The target was a protein-tyrosine-phosphatase from a Clostridiales bacterium.

Target sequence: MVKVMFVCHGNICRSPMAEYIFSHLVAQKGVQDRILISSSAVSREEIGNDVYPPAKRELKEHGVPCPPRAARRITPREIEEYDYILCMDASNLRYLAAISPLATGKAALFGEYGLQGKEIEDPWYSGRFSRVFDEILLCCQNFLIVLEQKGVFN

Starting nanobody, numbered sequentially along the chain: QVKLEESGGGLVQAGGSLRLSCAASERLDSTDAMAWFRQAPGAEREFVAVIRWSDGSTYYADSVKGRFTISRDNAKVTVYLQMNNLKREDTAVYFCAVIRKRYGPSGNIAEHYWGQGTQVTVSS

Structure prediction before any mutation:
Amino acid sequence: MVKVMFVCHGNICRSPMAEYIFSHLVAQKGVQDRILISSSAVSREEIGNDVYPPAKRELKEHGVPCPPRAARRITPREIEEYDYILCMDASNLRYLAAISPLATGKAALFGEYGLQGKEIEDPWYSGRFSRVFDEILLCCQNFLIVLEQKGVFN
Amino acid sequence: QVKLEESGGGLVQAGGSLRLSCAASERLDSTDAMAWFRQAPGAEREFVAVIRWSDGSTYYADSVKGRFTISRDNAKVTVYLQMNNLKREDTAVYFCAVIRKRYGPSGNIAEHYWGQGTQVTVSS
């Protein structure tokens, strides 16, 4: 079973959007039993909080299920255990390296899967939730193709 | 309440450069950010750039990426926007903002504190 962790700063906007969008795509393909999908933060700032309301609204508008959950911080053990650790921006990568040196050789920018390595901005600051949704969706679609090509679901 | 004082706007020829600055009246917390937004006549205010106070990480609107640079001076509690290769579509009132976390029942809420704005006009 392949394990995928989406990571952002607070685990209330970008990483839960990626988790739920990707979970939705995986379920549509009927392969949800072959993959574990999670999300977490690199900071403690939002621990315990649900998905930020504008991000939740954006998911709902696109028909993506958004069940209640609490923001949480990634652990060094999870960095070791997960097959894919996908960050939204370079700041996330720096914070991860401080949490565990194992992150340096493992974590990657999610934008590598369709944005040519471009960072995915934090909509908490920019207010551009629709743009961020579109970028995350594109990366999710491309990442799913990559996993299929690797035989992950066989 | 934090007060913001923008400066550096003006008239500039297309292809030219301009540097905006914005000083905050009080120190910022590590969870704060400073940002630039802009509003052209008849348009909604749009995001331009932001710098997070904790680690200096930056984000830019696609329309300005590669041409504009946001930077800061922590001691002066001041943010700058270096605008290069200016285009007619960059003409707008530029607003400085402090983005501060405020406690809320479903999580921390972004609260914006705005400056008065400074006009940037790019002539052909």
């Amino acid at each position: 079973m392949v394990k995928v962790m989406f990571v952002c700063h607070g685990n209330i906007c970008r990483s839960p959007m990626a988790e739920y969008i990707f979970s939705h795509l995986v379920a549509q393909k009927g392969v949800q039993d072959r993959i574990l999908i999670s999300s977490s933060a690199v900071s403690r700032e939002e621990i315990g909080n649900d998905v930020y309301p504008p991000a939740k609204r954006e998911l709902k508008e696109h028909g993506v299920p958004c069940p209640p959950r609490a923001a949480r911080r990634i652990t060094p053990r999870e960095i070791e255990e997960y097959d894919y650790i996908l960050c939204m921006d370079a700041s996330n990568l720096r914070y991860l390296a401080a949490i565990s040196p194992l992150a340096t050789g493992k974590a990657a920018l999610f934008g590598e899967y369709g944005l040519q390595g471009k960072e995915i901005e934090d909509p908490w600051y920019s207010g551009r939730f629709s743009r961020v949704f579109d970028e995350i969706l594109l990366c999710c679609q491309n990442f799913l193709i990559v996993l299929e090509q690797k035989g992950v679901f066989n | 309440q934090v007060k913001l004082e923008e400066s550096g706007g003006g008239l500039v020829q297309a292809g030219g450069s301009l540097r905006l600055s914005c000083a905050a009246s009080e120190r910022l917390d590590s969870t704060d950010a400073m940002a630039w937004f802009r509003q052209a006549p008849g348009a909604e205010r749009e995001f331009v750039a932001v710098i997070r106070w904790s680690d200096g990480s930056t984000y830019y609107a696609d329309s300005v990426k590669g041409r504009f640079t946001i930077s800061r001076d922590n001691a002066k509690v001041t943010v700058y926007l270096q605008m290069n290769n200016l285009k007619r579509e960059d003409t707008a009132v530029y607003f400085c903002a402090v983005i501060r976390k405020r406690y809320g029942p479903s999580g921390n809420i972004a609260e914006h504190y705005w400056g008065q704005g400074t006009q940037v006009t790019v002539s052909s």

All structures and outcomes described here were predicted by computation, not measured in experiments.

## Mutant 1: S57->V

With S57->V in CDR2, the binder was predicted to bind much more tightly. Serine had only grazed the target's helical residues S91 and R94, whereas valine rested against S91, suggesting that a small nonpolar group fitted better. The binder's R52 also lost its hydrogen bond to target H9 and its salt bridge to D122, but escaped the like charge of R14. This mutant became the parent sequence.

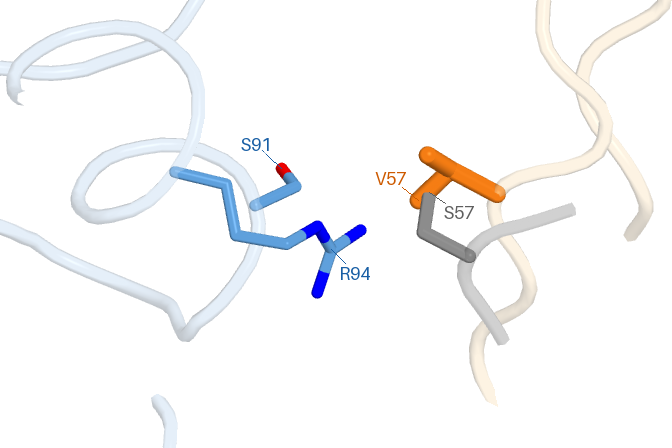
S57->V beside target S91 and R94, with the old side chain gray, the new one orange and target residues blue. Only one of the repeated predictions is pictured each time, with dashes for its possible hydrogen bonds; the discussion ignores those that don't recur across predictions.

## Mutant 2: A33->F

A33->F in CDR1 appeared to hurt predicted binding severely. Alanine had lain against target Y125, and with phenylalanine no reliable complex could be modelled. The ring was probably too large for that space, and A33 was kept.

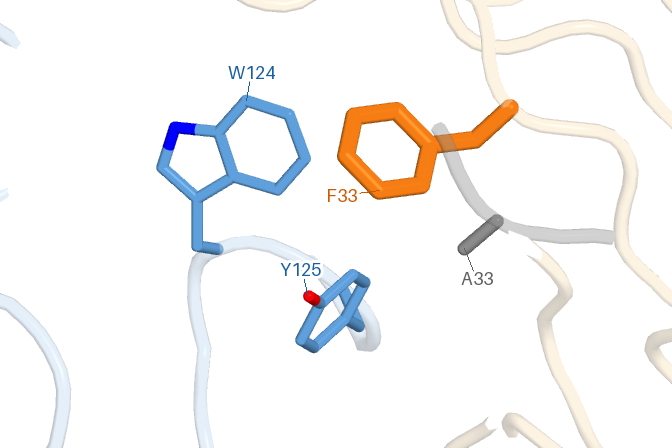
A33->F with target W124 and Y125.

## Mutant 3: A110->P

A110->P in CDR3 could be regarded as neutral for predicted binding. Alanine had touched target W124 and made a backbone hydrogen bond to Y52. Proline, which lacks an amide hydrogen, lost that bond but packed against both rings, perhaps an even trade. The parent sequence was unchanged.

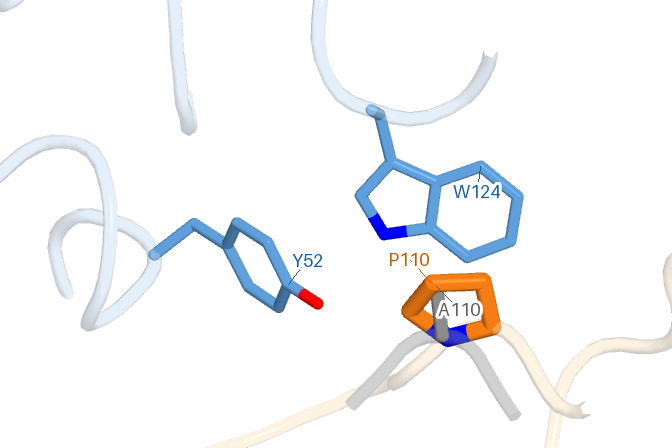
A110->P with target Y52 and W124.

## Mutant 4: S106->G + G107->K

For this binder, S106->G + G107->K made little difference to predicted binding. Neither CDR3 position had made lasting contact before. G106 now brushed target N49 and D50, while K107 lay against P53 and hydrogen-bonded through its backbone to N49. These added contacts brought no evident benefit, and the pair was not adopted.

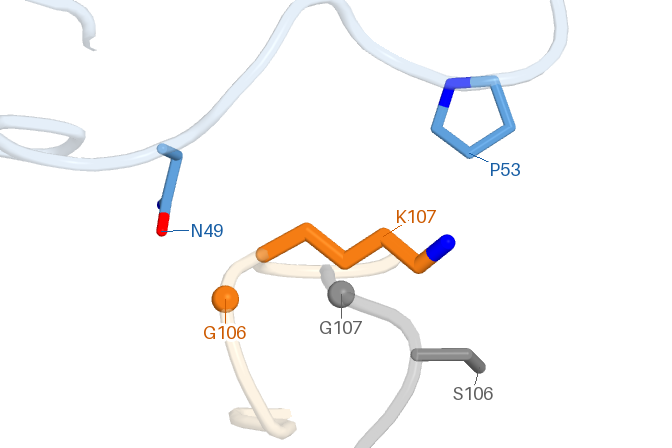
S106->G + G107->K with target N49 and P53.

## Mutant 5: R52->S + I99->T + R100->T + I109->G

The mutant R52->S + I99->T + R100->T + I109->G was predicted to bind far more loosely. In CDR2, R52 had rested on target H9 and Y125. In CDR3, I99 had covered target W124 and Y125, while R100 and I109 had only skimmed the surface. No credible pose remained, plausibly because smaller side chains left these rings uncovered, although no single mutation could be blamed. The set was discarded.

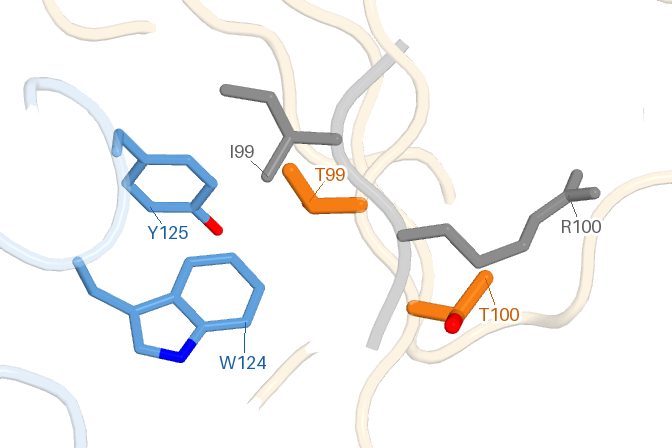
I99->T and R100->T with target W124 and Y125.

## Mutant 6: R52->A

R52->A alone seemed very damaging to predicted binding and was rejected. Alanine left the model without a dependable pose, as had the set containing serine here. Since R52 had no salt bridge in the parent sequence, its value probably lay in a long side chain that reached target H9 and Y125.

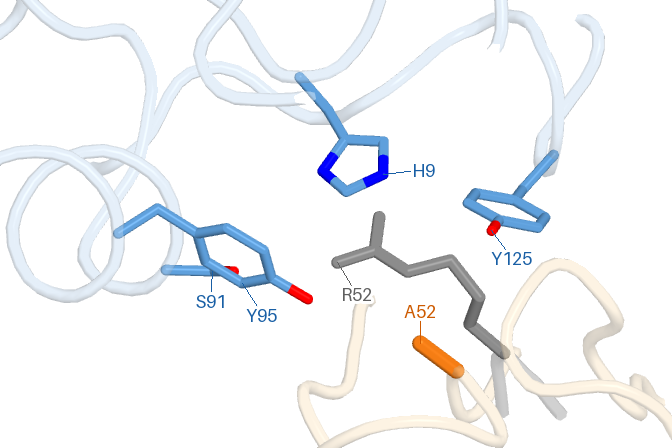
R52->A with target H9, S91, Y95 and Y125.

## Mutant 7: Y59->S

Y59->S in CDR2 amounted to a neutral mutation for predicted binding. Tyrosine had hydrogen-bonded to target D89 and lain across D89, E121 and D122, whereas serine scarcely reached E121. These extensive contacts were apparently dispensable, perhaps because covering acidic groups costs them favorable contact with water. The parent sequence was retained.

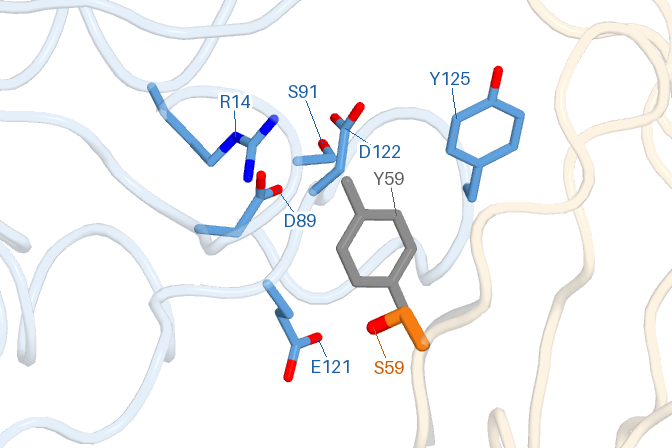
Y59->S with target D89, E121, D122 and nearby residues.

## Mutant 8: Y103->S + G107->K

In this binder, Y103->S + G107->K helped predicted binding. Neither CDR3 position held a steady contact before or after, so the effect may have come through loop shape. The binder's N108 gained packing against target Y52 and a backbone hydrogen bond to W124. In the framework, F47 met target R128, while D62 lost its salt bridge to K118. Both mutations entered the parent sequence, their separate contributions unresolved.

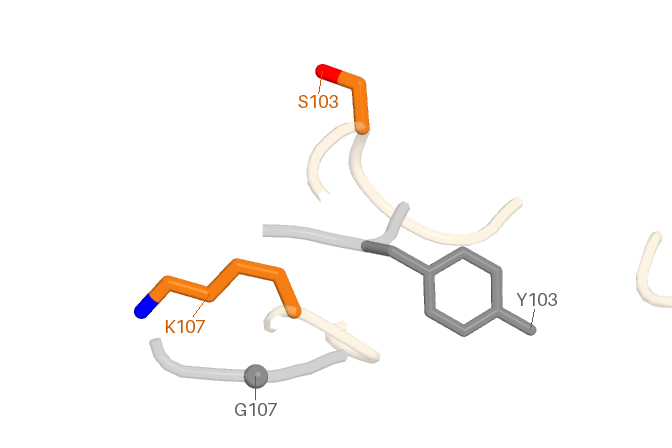
Y103->S + G107->K, with the old binder laid onto the new pose and no target residue near enough to draw.

## Mutant 9: V57->S + K101->R + K107->G + I109->T

With V57->S + K101->R + K107->G + I109->T, the binder was expected to bind much more loosely. In CDR3, R101 kept lysine's contacts with target E46 and W124 and added a salt bridge to E45, and further salt bridges appeared in CDR2. However, T109 gave up isoleucine's packing on target Y52 and P53, and the binder's N108 lost its hold on Y52 and W124. The set also reversed two previously adopted mutations. Extra charge pairs evidently did not compensate, and the set was dropped.

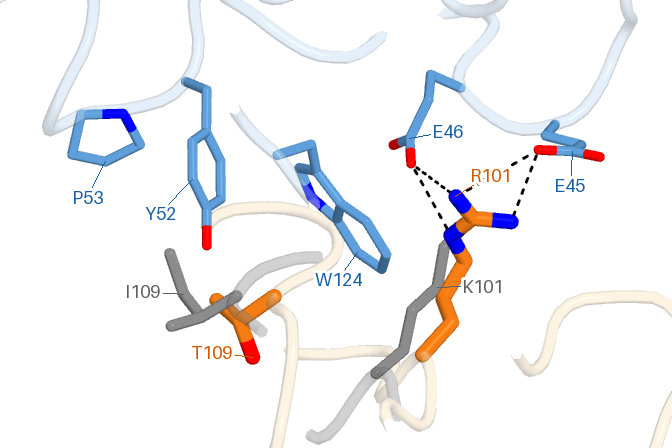
K101->R and I109->T with target E45, E46, Y52, P53 and W124.

## Mutant 10: Y59->K + I99->G

Y59->K + I99->G appeared to harm predicted binding greatly, and no trustworthy complex emerged. Because serine had been tolerated at binder position 59, suspicion fell on glycine, which removed the hydrophobic cover that I99 gave target W124 and Y125. A poor fit of lysine could not be excluded, however. Neither mutation was kept.

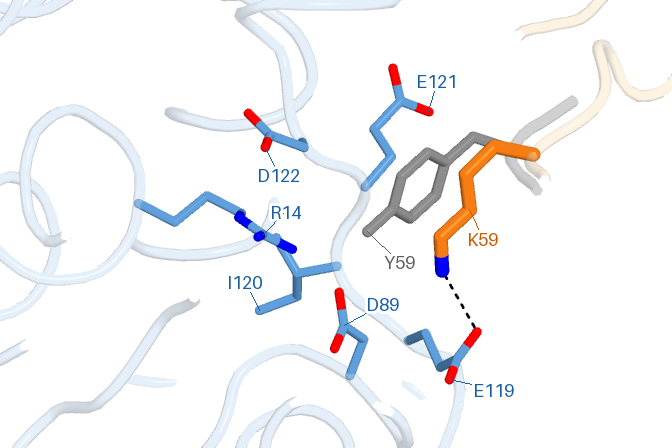
Y59->K with target R14, D89, E121, D122 and nearby residues.

## Mutant 11: S106->G

S106->G on its own counted as neutral for predicted binding. Neither serine nor glycine engaged the target steadily, consistent with a tolerant loop position. Small shifts elsewhere, including a restored salt bridge from binder D62 to target K118, yielded no net gain, so the parent sequence stood.

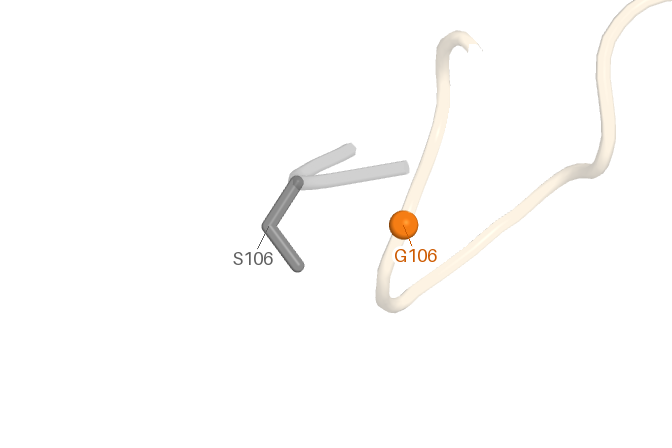
S106->G, with the old binder laid onto the new pose and no target residue near enough to draw.

## Mutant 12: Y59->T + G104->I + P105->S + N108->S

For this binder, Y59->T + G104->I + P105->S + N108->S improved predicted binding. T59 largely withdrew from the target's acidic patch, and positions 104 and 105 remained out of contact. S108 preserved asparagine's hydrogen bond to target E46 and packing on Y52, and its bond to W124 now came from the side chain instead of the backbone. The binder's K101 gained a salt bridge to target E45, and F47 met Y125 as I99 left it. A better-seated CDR3 was a plausible explanation, but no mutation was isolated. All four passed into the parent sequence.

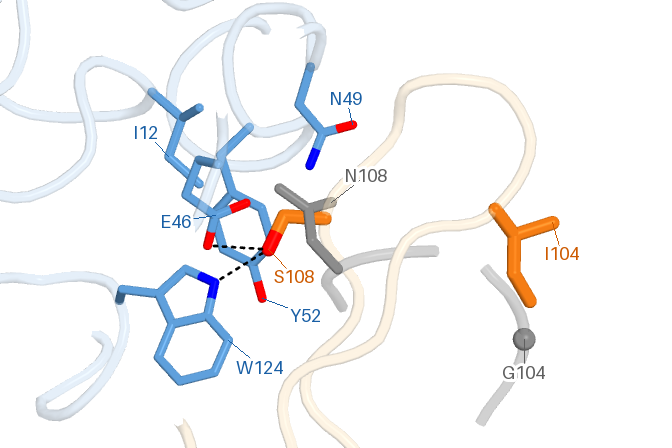
N108->S and G104->I with target I12, E46, N49, Y52 and W124.

## Mutant 13: A33->G + S54->E

The mutant A33->G + S54->E was modelled as binding far more loosely. Glycine lost most of alanine's contact with target Y125. In CDR2, where serine had hardly touched the target, E54 hydrogen-bonded to H9 and Y95 but brought its negative charge close to E45. The binder's S108 also lost its contacts with target Y52 and W124. Lost packing, charge repulsion or both could have been responsible, and the pair was rejected.

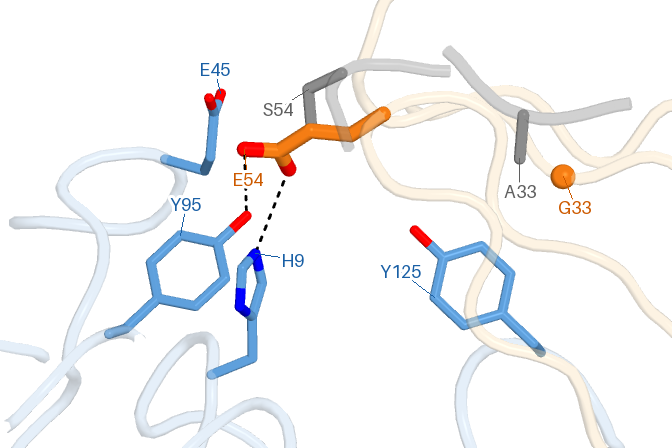
A33->G + S54->E with target H9, E45, Y95 and Y125.

## Mutant 14: A33->L

A33->L seemed to weaken predicted binding sharply and was not kept. Like phenylalanine, leucine gave no convincing pose. Together with the glycine result, this suggested that the space beside target Y125 suited a methyl group and little more.

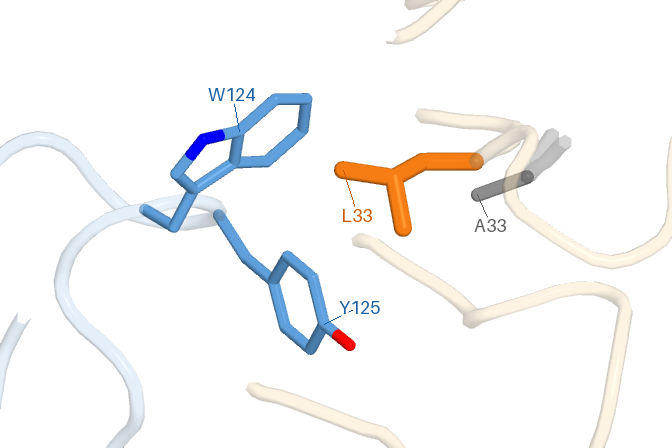
A33->L with target W124 and Y125.

## Mutant 15: S108->V

S108->V was a large downgrade to predicted binding. Valine packed against target I12, N49, Y52 and W124, but could not replace serine's hydrogen bonds to E46 and W124, and the binder's I99 slipped off W124. Since asparagine had also formed hydrogen bonds here, the site appeared to need a polar side chain. S108 was retained.

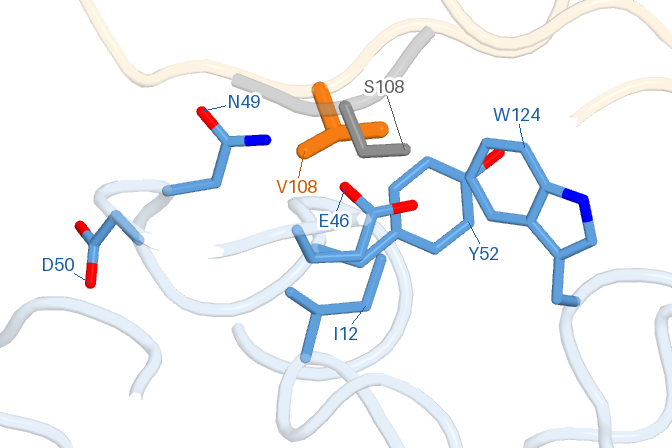
S108->V with target I12, E46, N49, D50, Y52 and W124.

## What the predictions favored

The best design overall was mutant 12, carrying S57->V + Y59->T + Y103->S + G104->I + P105->S + G107->K + N108->S. Its interface was modelled confidently, and it was predicted to bind far better than the starting nanobody.

Final sequence: QVKLEESGGGLVQAGGSLRLSCAASERLDSTDAMAWFRQAPGAEREFVAVIRWSDGVTTYADSVKGRFTISRDNAKVTVYLQMNNLKREDTAVYFCAVIRKRSISSKSIAEHYWGQGTQVTVSS

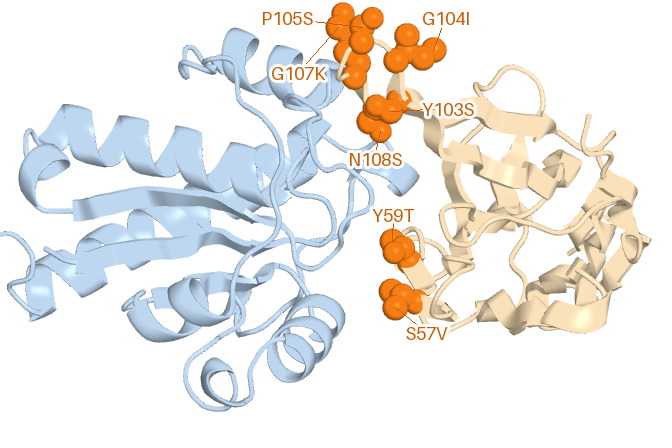
The final complex, with the target pale blue, the binder pale orange and side chains that differ from the start as orange spheres.

The predictions favored a close fit around the target's helical W124 and Y125. The binder's A33, F47 and V50 enclosed Y125, while I99, K101 and A110 lay against W124. Position 33 did best as alanine, position 52 as a long arginine reaching target H9, and position 57 as valine against S91. Position 99 probably needed hydrophobic bulk.

The target's acidic loop was best met by polar groups, with the binder's K101 pairing with E45 and E46, and S108 hydrogen-bonding to E46 and W124. Binder positions 59, 106 and 110 tolerated some substitution.

The changes to avoid, according to the predictions, were enlarging A33, shortening R52, making position 108 nonpolar and, less certainly, shrinking A33 or I99 or placing an acid near target E45. Added contacts alone did not reliably improve predicted binding.